# A nanobody against bacterial 3-hydroxyacyl-ACP dehydratase

The surface that this nanobody covered on bacterial 3-hydroxyacyl-ACP dehydratase comprised the end of a helix, the loop after it and neighbouring strands. All structures and binding effects here were computed rather than measured, and may be mistaken.

Target sequence: MRLTNGLFIIESIQDTEGGFEAVLRTNPEHPIYKAHFPGSPITPGVCIIQAAGELLEKILNRKLYLKTVKNVKFLSVIIPEEGKKIRYSFSNIAEDENGVKTQVVVSDDSTVYAKISLIFSNERL

Starting binder: DVQLVESGGGLVQPGGSLRLSCAASGDISSIDGMGWYRQAPGKQRELVATIFSRGTIFYADSVKGRFTISRDNAKNTVYLQMNSLRPEDTAVYYCNALDIRPDDDTINYWGQGTLVTVSS

A model of the two together, with the target as the first chain:
Amino acid sequence: MRLTNGLFIIESIQDTEGGFEAVLRTNPEHPIYKAHFPGSPITPGVCIIQAAGELLEKILNRKLYLKTVKNVKFLSVIIPEEGKKIRYSFSNIAEDENGVKTQVVVSDDSTVYAKISLIFSNERL
Amino acid sequence: DVQLVESGGGLVQPGGSLRLSCAASGDISSIDGMGWYRQAPGKQRELVATIFSRGTIFYADSVKGRFTISRDNAKNTVYLQMNSLRPEDTAVYYCNALDIRPDDDTINYWGQGTLVTVSS
């Protein structure tokens, strides 16, 4: 499965102390930008969340099904640009009886785009 | 190509302990994580534990506190110390290695499996 059908291109994934960091390149040529916001492209929030889920599936090497979007704040819009990179920082990744949970910060060197708390199921809901 | 060789399985009584080993060889420079999955008869293969190259570890909830994954980088070997074993831990245990490719699907490498039986 591609990250939201090629919306983002993964450049790297590295573990960190207590978490993971993925660097993604935006894709201004993605069809969603032509269809939804021609001339002023904005990355949909649902795609930002779905990309977090796809990254976590890749990191944990297993299928995950989104169960809960617990805390979500979209602090700045992600405007796609050629060569633009964004960072997904995963922390507090844990599994308990309620599922797999994590906190995610989407940012670059100057801007925080989103802060998200997610819970996934290992089984199809 | 990557080769994974497991050892250490066997028959053990409930409450007992076993230590599994998995030695990796071949083109291992691209491996981002190693770990263990298990498959009981009639069930899907499930994650047990994974250890990543910088030391991040994940455990399945069912084994937390009882199993410990560790790695010897000099030997390219991962270990699974299994304590307080229960009959429901009976399964074939597979070593797994992950090659996480940024621009492609993750490549999974699998060992042959080693049988762990927990029974009186």

Numbering is sequential along each chain, not by an antibody scheme. Initially, the binder's CDR2 loop lay against target D15, F20, I59, L60 and I93, while CDR3 reached target I10, E11, K58 and N61.

## The CDR3 tip and the aromatic face of CDR2

The first design combined P102→V and D103→W. Binder P102 had rested on target I10 and E11, while D103 grazed I10. One would expect this variant to bind far more weakly than the starting design. It had no reliable placement on the target, so contacts could not show which substitution was responsible.

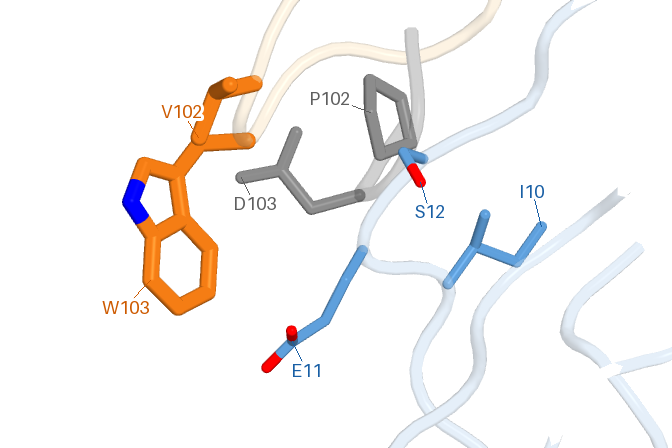
P102→V and D103→W overlaid on the earlier pose near target I10, E11 and S12, with old side chains gray, new ones orange and target residues blue. Each close-up shows one of several predicted models, with close polar atoms joined by dashes; the text goes by what most predictions agree on, which may be fewer bonds.

The next design paired F58→I with N96→Y. Binder F58 had packed against target F20, L60 and I93, and N96 had brushed target N61. From what the model said, the pair likely diminished binding. No dependable pose emerged. Isoleucine may have covered the hydrophobic patch less well, though the bulky tyrosine could also have interfered.

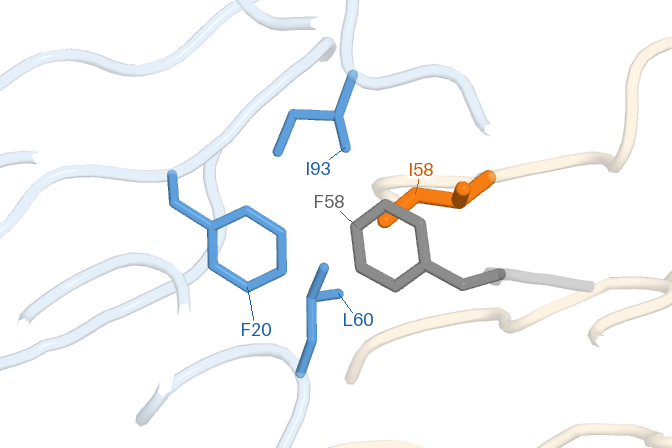
F58→I beside target F20, L60 and I93.

P102→L replaced the proline lying on target I10 and E11. It likely made the nanobody a tighter binder in the model, and this became the best design so far. Leucine kept both contacts and extended to target S12 and I13, while binder T56 gained a hydrogen bond to target D15. The longer side chain probably buried more of the strand.

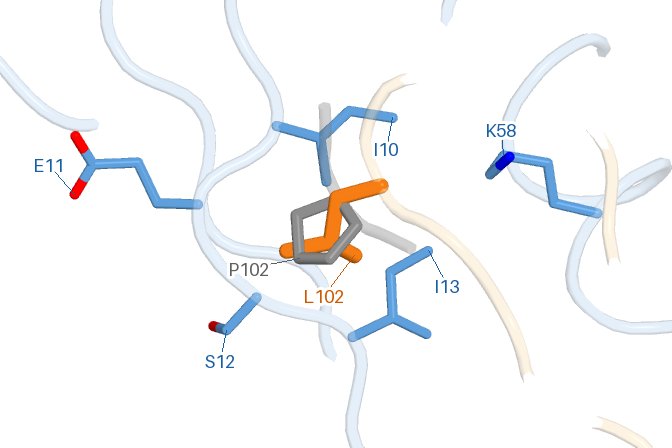
P102→L beside target I10, E11, S12, I13 and K58.

F52→Y and L98→F came next, where binder F52 had touched target D15 and F20, and L98 had touched target N61. Their predicted effect on binding was to improve it, and both were carried forward. F98 still lay on N61, while Y52 added packing against target I59 and a hydrogen bond to its backbone. The new hydroxyl offered a plausible explanation, although this design alone could not divide the credit.

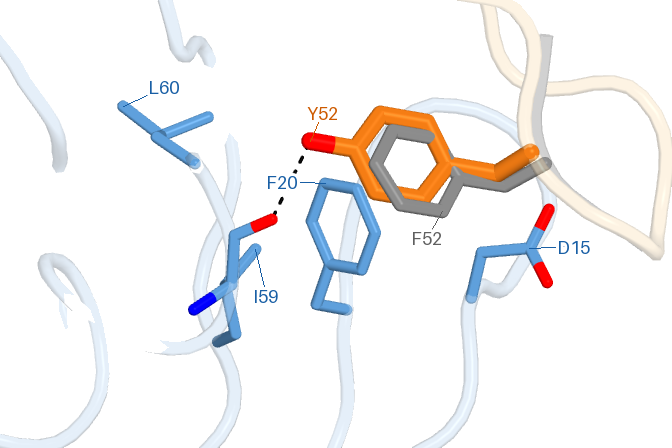
F52→Y among target D15, F20, I59 and L60.

Y52→F then removed the hydroxyl that bonded to target I59, leaving binder F98 in place. Frankly, the mutant looked like a step backward in predicted binding, and Y52 stayed. Phenylalanine touched target F20 and I59 but not D15. Binder T56 lost hydrogen bonds to target D15 and T16, and binder D105 lost a salt bridge to target R2. The hydroxyl therefore seemed to help seat the whole loop.

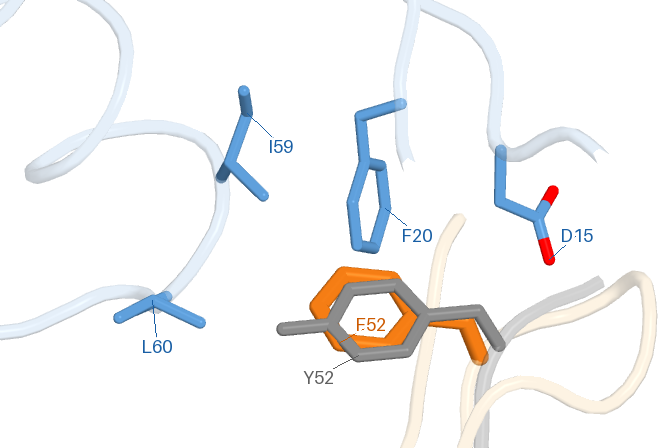
Y52→F among target D15, F20, I59 and L60.

## Along the target's strands

T56→H was tried with N108→T. Binder T56 had hydrogen-bonded to target D15 and the T16 backbone and touched F20, while N108 had bonded to target N61. One would expect the variant to bind more weakly than the best design so far, and it was dropped. T108 kept its bond, but H56 merely lay against D15 and F20. Lost hydrogen bonding at position 56 was a possible cause, though neither substitution was tested alone.

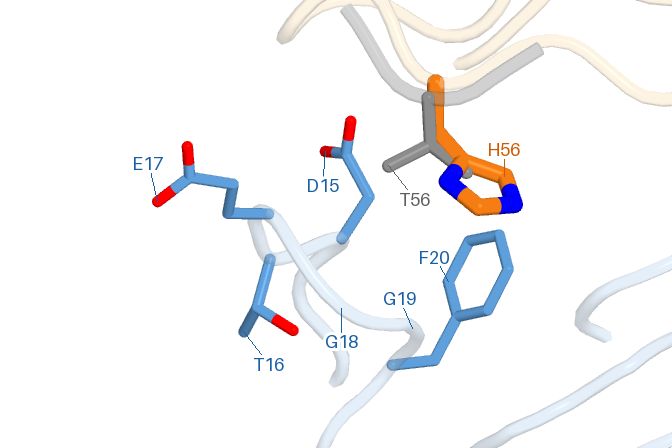
T56→H beside target residues D15 through F20.

Another design joined M34→T, at a binder position with no lasting target contact, to T56→N, replacing the same threonine on target D15, T16 and F20. According to the model, the pair likely enhanced binding, and both were kept. N56 gave up D15 but bonded to the backbones of target T16 and G19, still touching F20. Binder Y37 gained a bond to target N61, and binder I100 reached target I13. An amide may suit this exposed backbone, although T34, still away from the target, could have helped indirectly.

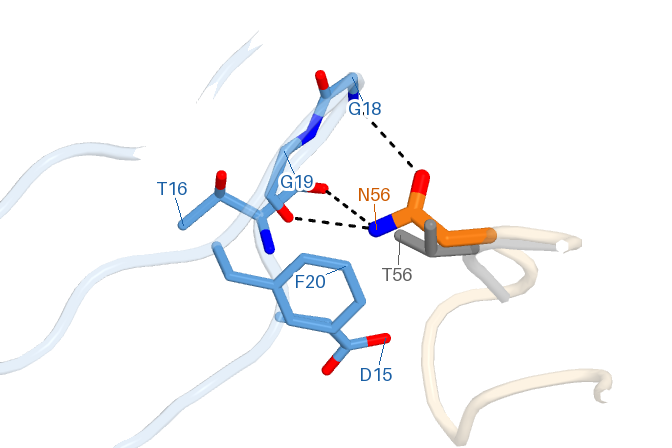
T56→N beside target D15, T16, G18, G19 and F20.

L102→M exchanged the leucine spanning target I10 through I13. It likely left the modelled binder neither tighter nor looser, so leucine remained. Methionine covered the same residues, suggesting that either long hydrophobic side chain could serve.

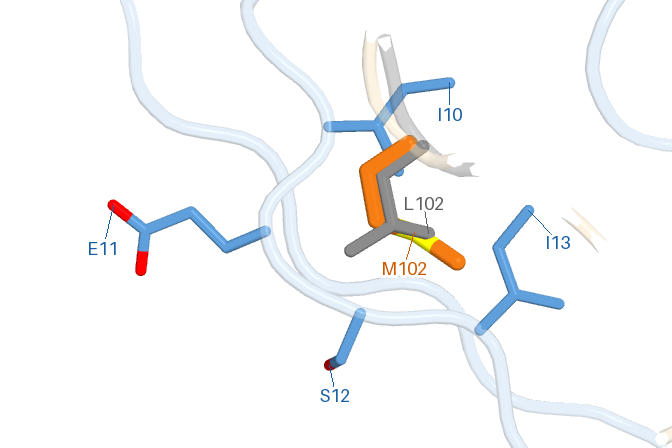
L102→M along target I10, E11, S12 and I13.

## CDR2 between helix and strands

Y52→F and F58→I were then combined. Binder Y52 had contacted target D15, F20 and I59, and F58 now lay on target L60, I93, A94, E95 and V100. What the pair did to computed binding was reduce it, and neither was kept. F52 touched F20 and L60 without the I59 bond, I58 reached only L60 and I93, and binder Y37, D61 and I100 also lost contacts. Both the missing hydroxyl and the smaller hydrophobic surface may have mattered.

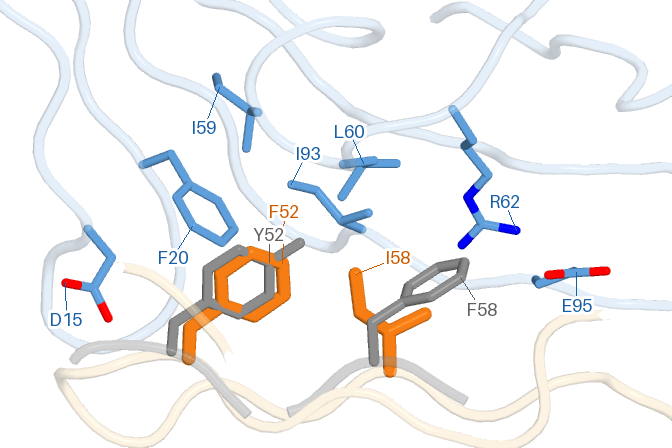
Y52→F and F58→I near target D15, F20, I59, L60, R62, I93 and E95.

Y52→S replaced the tyrosine on target D15, F20 and I59, while T106→Q replaced a threonine that skimmed target K58 and N61. This mutant looked like a large step backward in the prediction and was discarded. It could not be placed with confidence. Serine has a hydroxyl but lacks tyrosine's ring and reach, a plausible cause that could not be separated from the glutamine's effect.

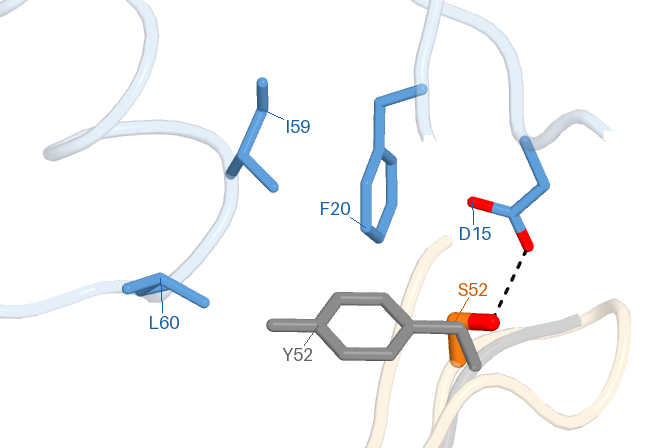
Y52→S among target D15, F20, I59 and L60.

R54→I changed a binder residue that leaned on target D15 and bonded to it through its own backbone. One would expect this variant to bind far more weakly than the best design so far, so R54 stayed. No trustworthy pose was found. Isoleucine removed a positive charge beside the aspartate, and its branching near the backbone may have strained the loop.

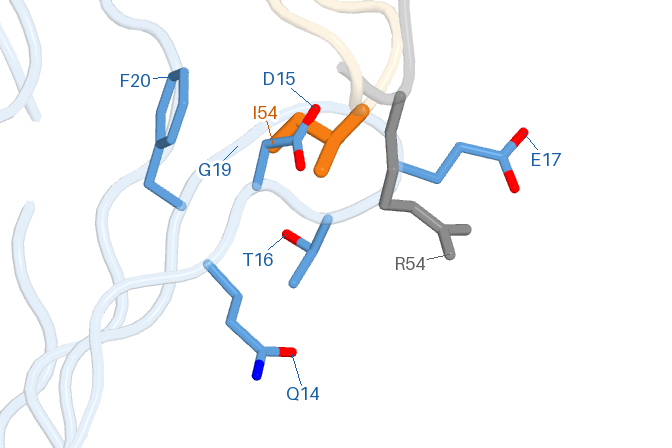
R54→I overlaid on the earlier pose near target Q14, D15, T16, E17, G19 and F20.

F58→N replaced the ring covering target L60, I93, A94, E95 and V100. From what the model said, it likely diminished binding greatly, and F58 was retained. Asparagine only brushed target L60 and R62. Binder G55 gained a backbone bond to target D15, but binder Y37 and L47 lost their respective contacts with target N61 and R62. A small polar group probably left the hydrophobic patch uncovered.

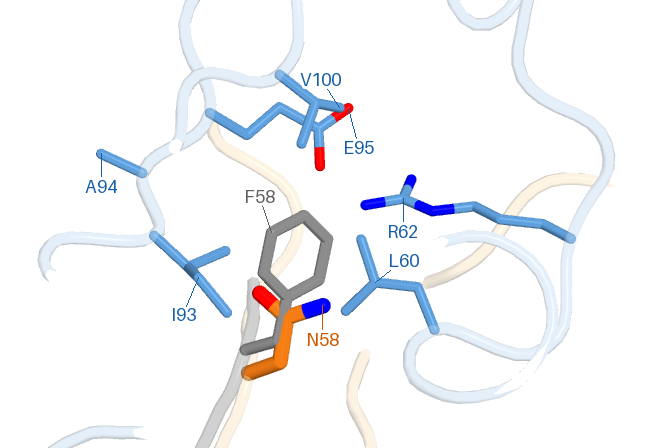
F58→N near target L60, R62, I93, A94, E95 and V100.

## The helix end and its flanks

T106→N altered the binder threonine that only skimmed target K58 and N61. It likely made the nanobody a tighter binder in the model and was carried forward. Asparagine hydrogen-bonded to the K58 backbone and to N61. Its amide apparently had the reach and geometry to engage both partners at the helix end.

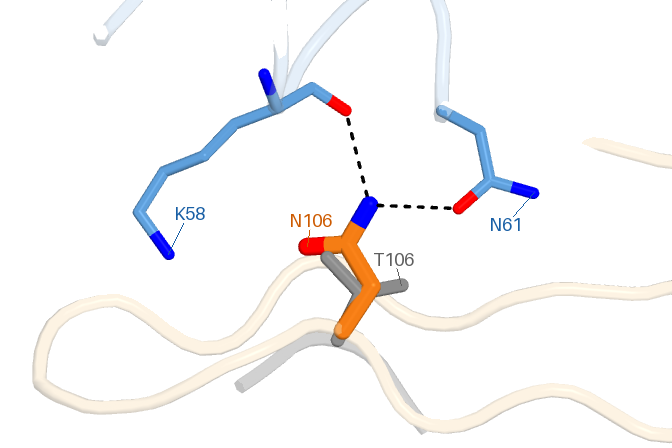
T106→N beside target K58 and N61.

F98→D was paired with L102→M, replacing the binder's ring on target N61 and its leucine along target I10 through I13. Their effect on predicted binding was to reduce it sharply, and both were dropped. No reliable pose remained. Because methionine alone had been tolerated earlier, the aspartate was the likelier cause, perhaps through the cost of burying a charge.

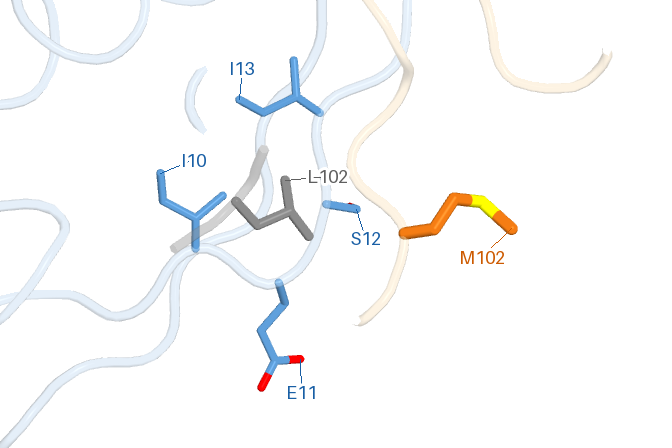
L102→M overlaid on the earlier pose along target I10, E11, S12 and I13.

N106→D replaced the amide bonded to target N61 and the K58 backbone. The mutant looked like a setback for computed binding, so N106 stayed. Aspartate formed a salt bridge with K58 but lost both earlier bonds, and binder L102 slipped off target I13. A carboxylate cannot donate a hydrogen bond to a backbone carbonyl, and the charge pairing apparently did not compensate.

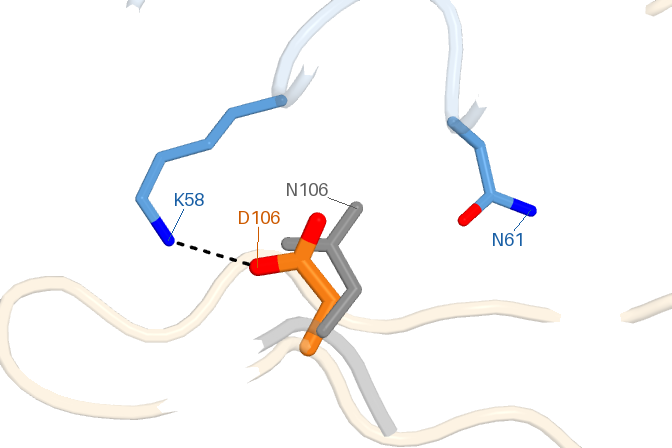
N106→D beside target K58 and N61.

R54→K exchanged the binder arginine lying against target D15. One would expect the variant to bind about as tightly as the best design so far, which kept its arginine. Lysine preserved both the packing and the backbone bond. Read alongside the isoleucine result, this suggested a preference for a long, flexible, positive side chain.

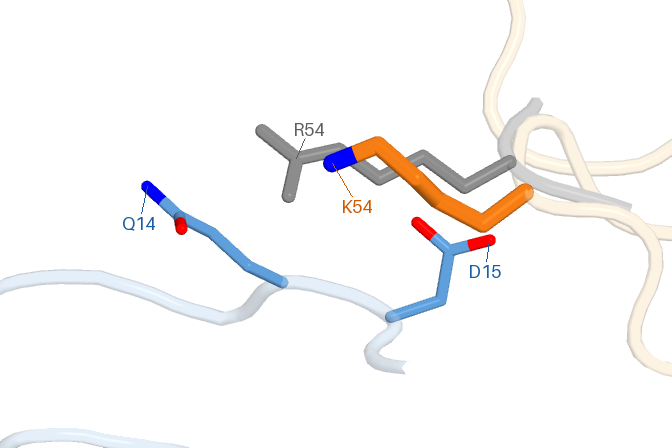
R54→K beside target Q14 and D15.

F58→Y was combined with F98→L. Binder F58 had covered target L60, I93, A94 and E95, and F98 had rested on target N61. By the model's account, the pair likely diminished binding greatly, and it was not kept. Neither new residue held a lasting target contact, and binder Y37 lost its bond to the N61 backbone. A hydroxyl may have been unwelcome in the hydrophobic patch, but the smaller residue at 98 could have contributed.

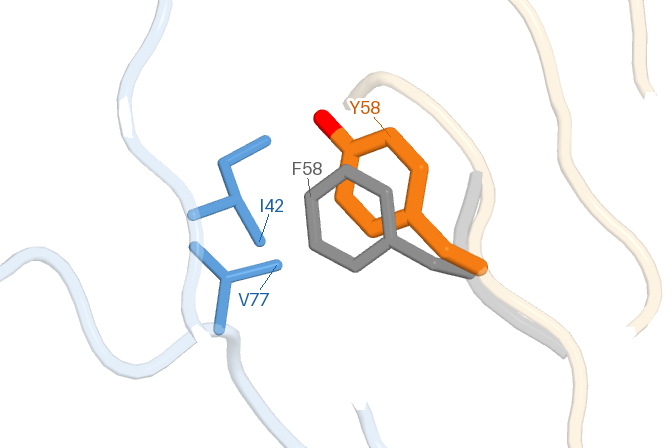
F58→Y with the old binder overlaid on the new pose, near target I42 and V77.

## The whole interface

The best design overall carried M34→T, F52→Y, T56→N, L98→F, P102→L and T106→N. It was predicted to bind far better than the starting nanobody, with a confidently modelled interface.

Final binder: DVQLVESGGGLVQPGGSLRLSCAASGDISSIDGTGWYRQAPGKQRELVATIYSRGNIFYADSVKGRFTISRDNAKNTVYLQMNSLRPEDTAVYYCNAFDIRLDDDNINYWGQGTLVTVSS

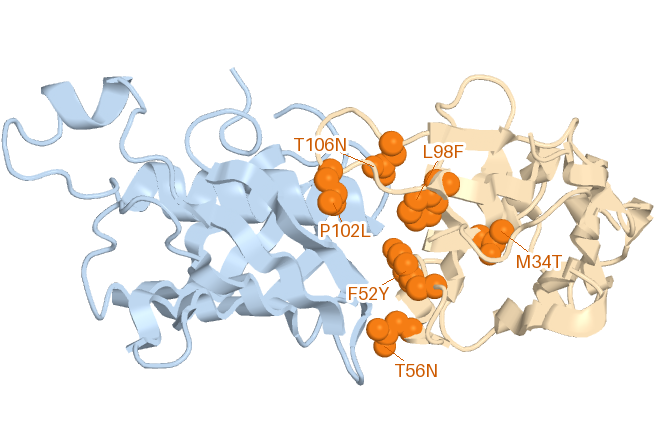
The final complex, with the target pale blue, the binder pale orange and side chains that differ from the start as orange spheres.

In the binder's CDR2, the predictions favored tyrosine at 52, bonded to the target I59 backbone, and phenylalanine at 58, covering target L60 and I93. Arginine or lysine suited position 54 beside target D15. Asparagine at 56 met the target backbone at T16 and G19, although its benefit was seen only together with binder T34.

In CDR3, they favored leucine or methionine at 102 along target I10 through I13, and a neutral asparagine at 106 against target K58 and N61. Phenylalanine at 98 sat on N61, with no separately established gain over leucine.

The predictions argued against removing the hydroxyl at 52, or placing isoleucine at 54, a small polar residue at 58 or a negative charge at 106 and probably 98. Overall, they favored hydrophobic cover for the target's nonpolar patches and neutral hydrogen-bond donors for its exposed backbone.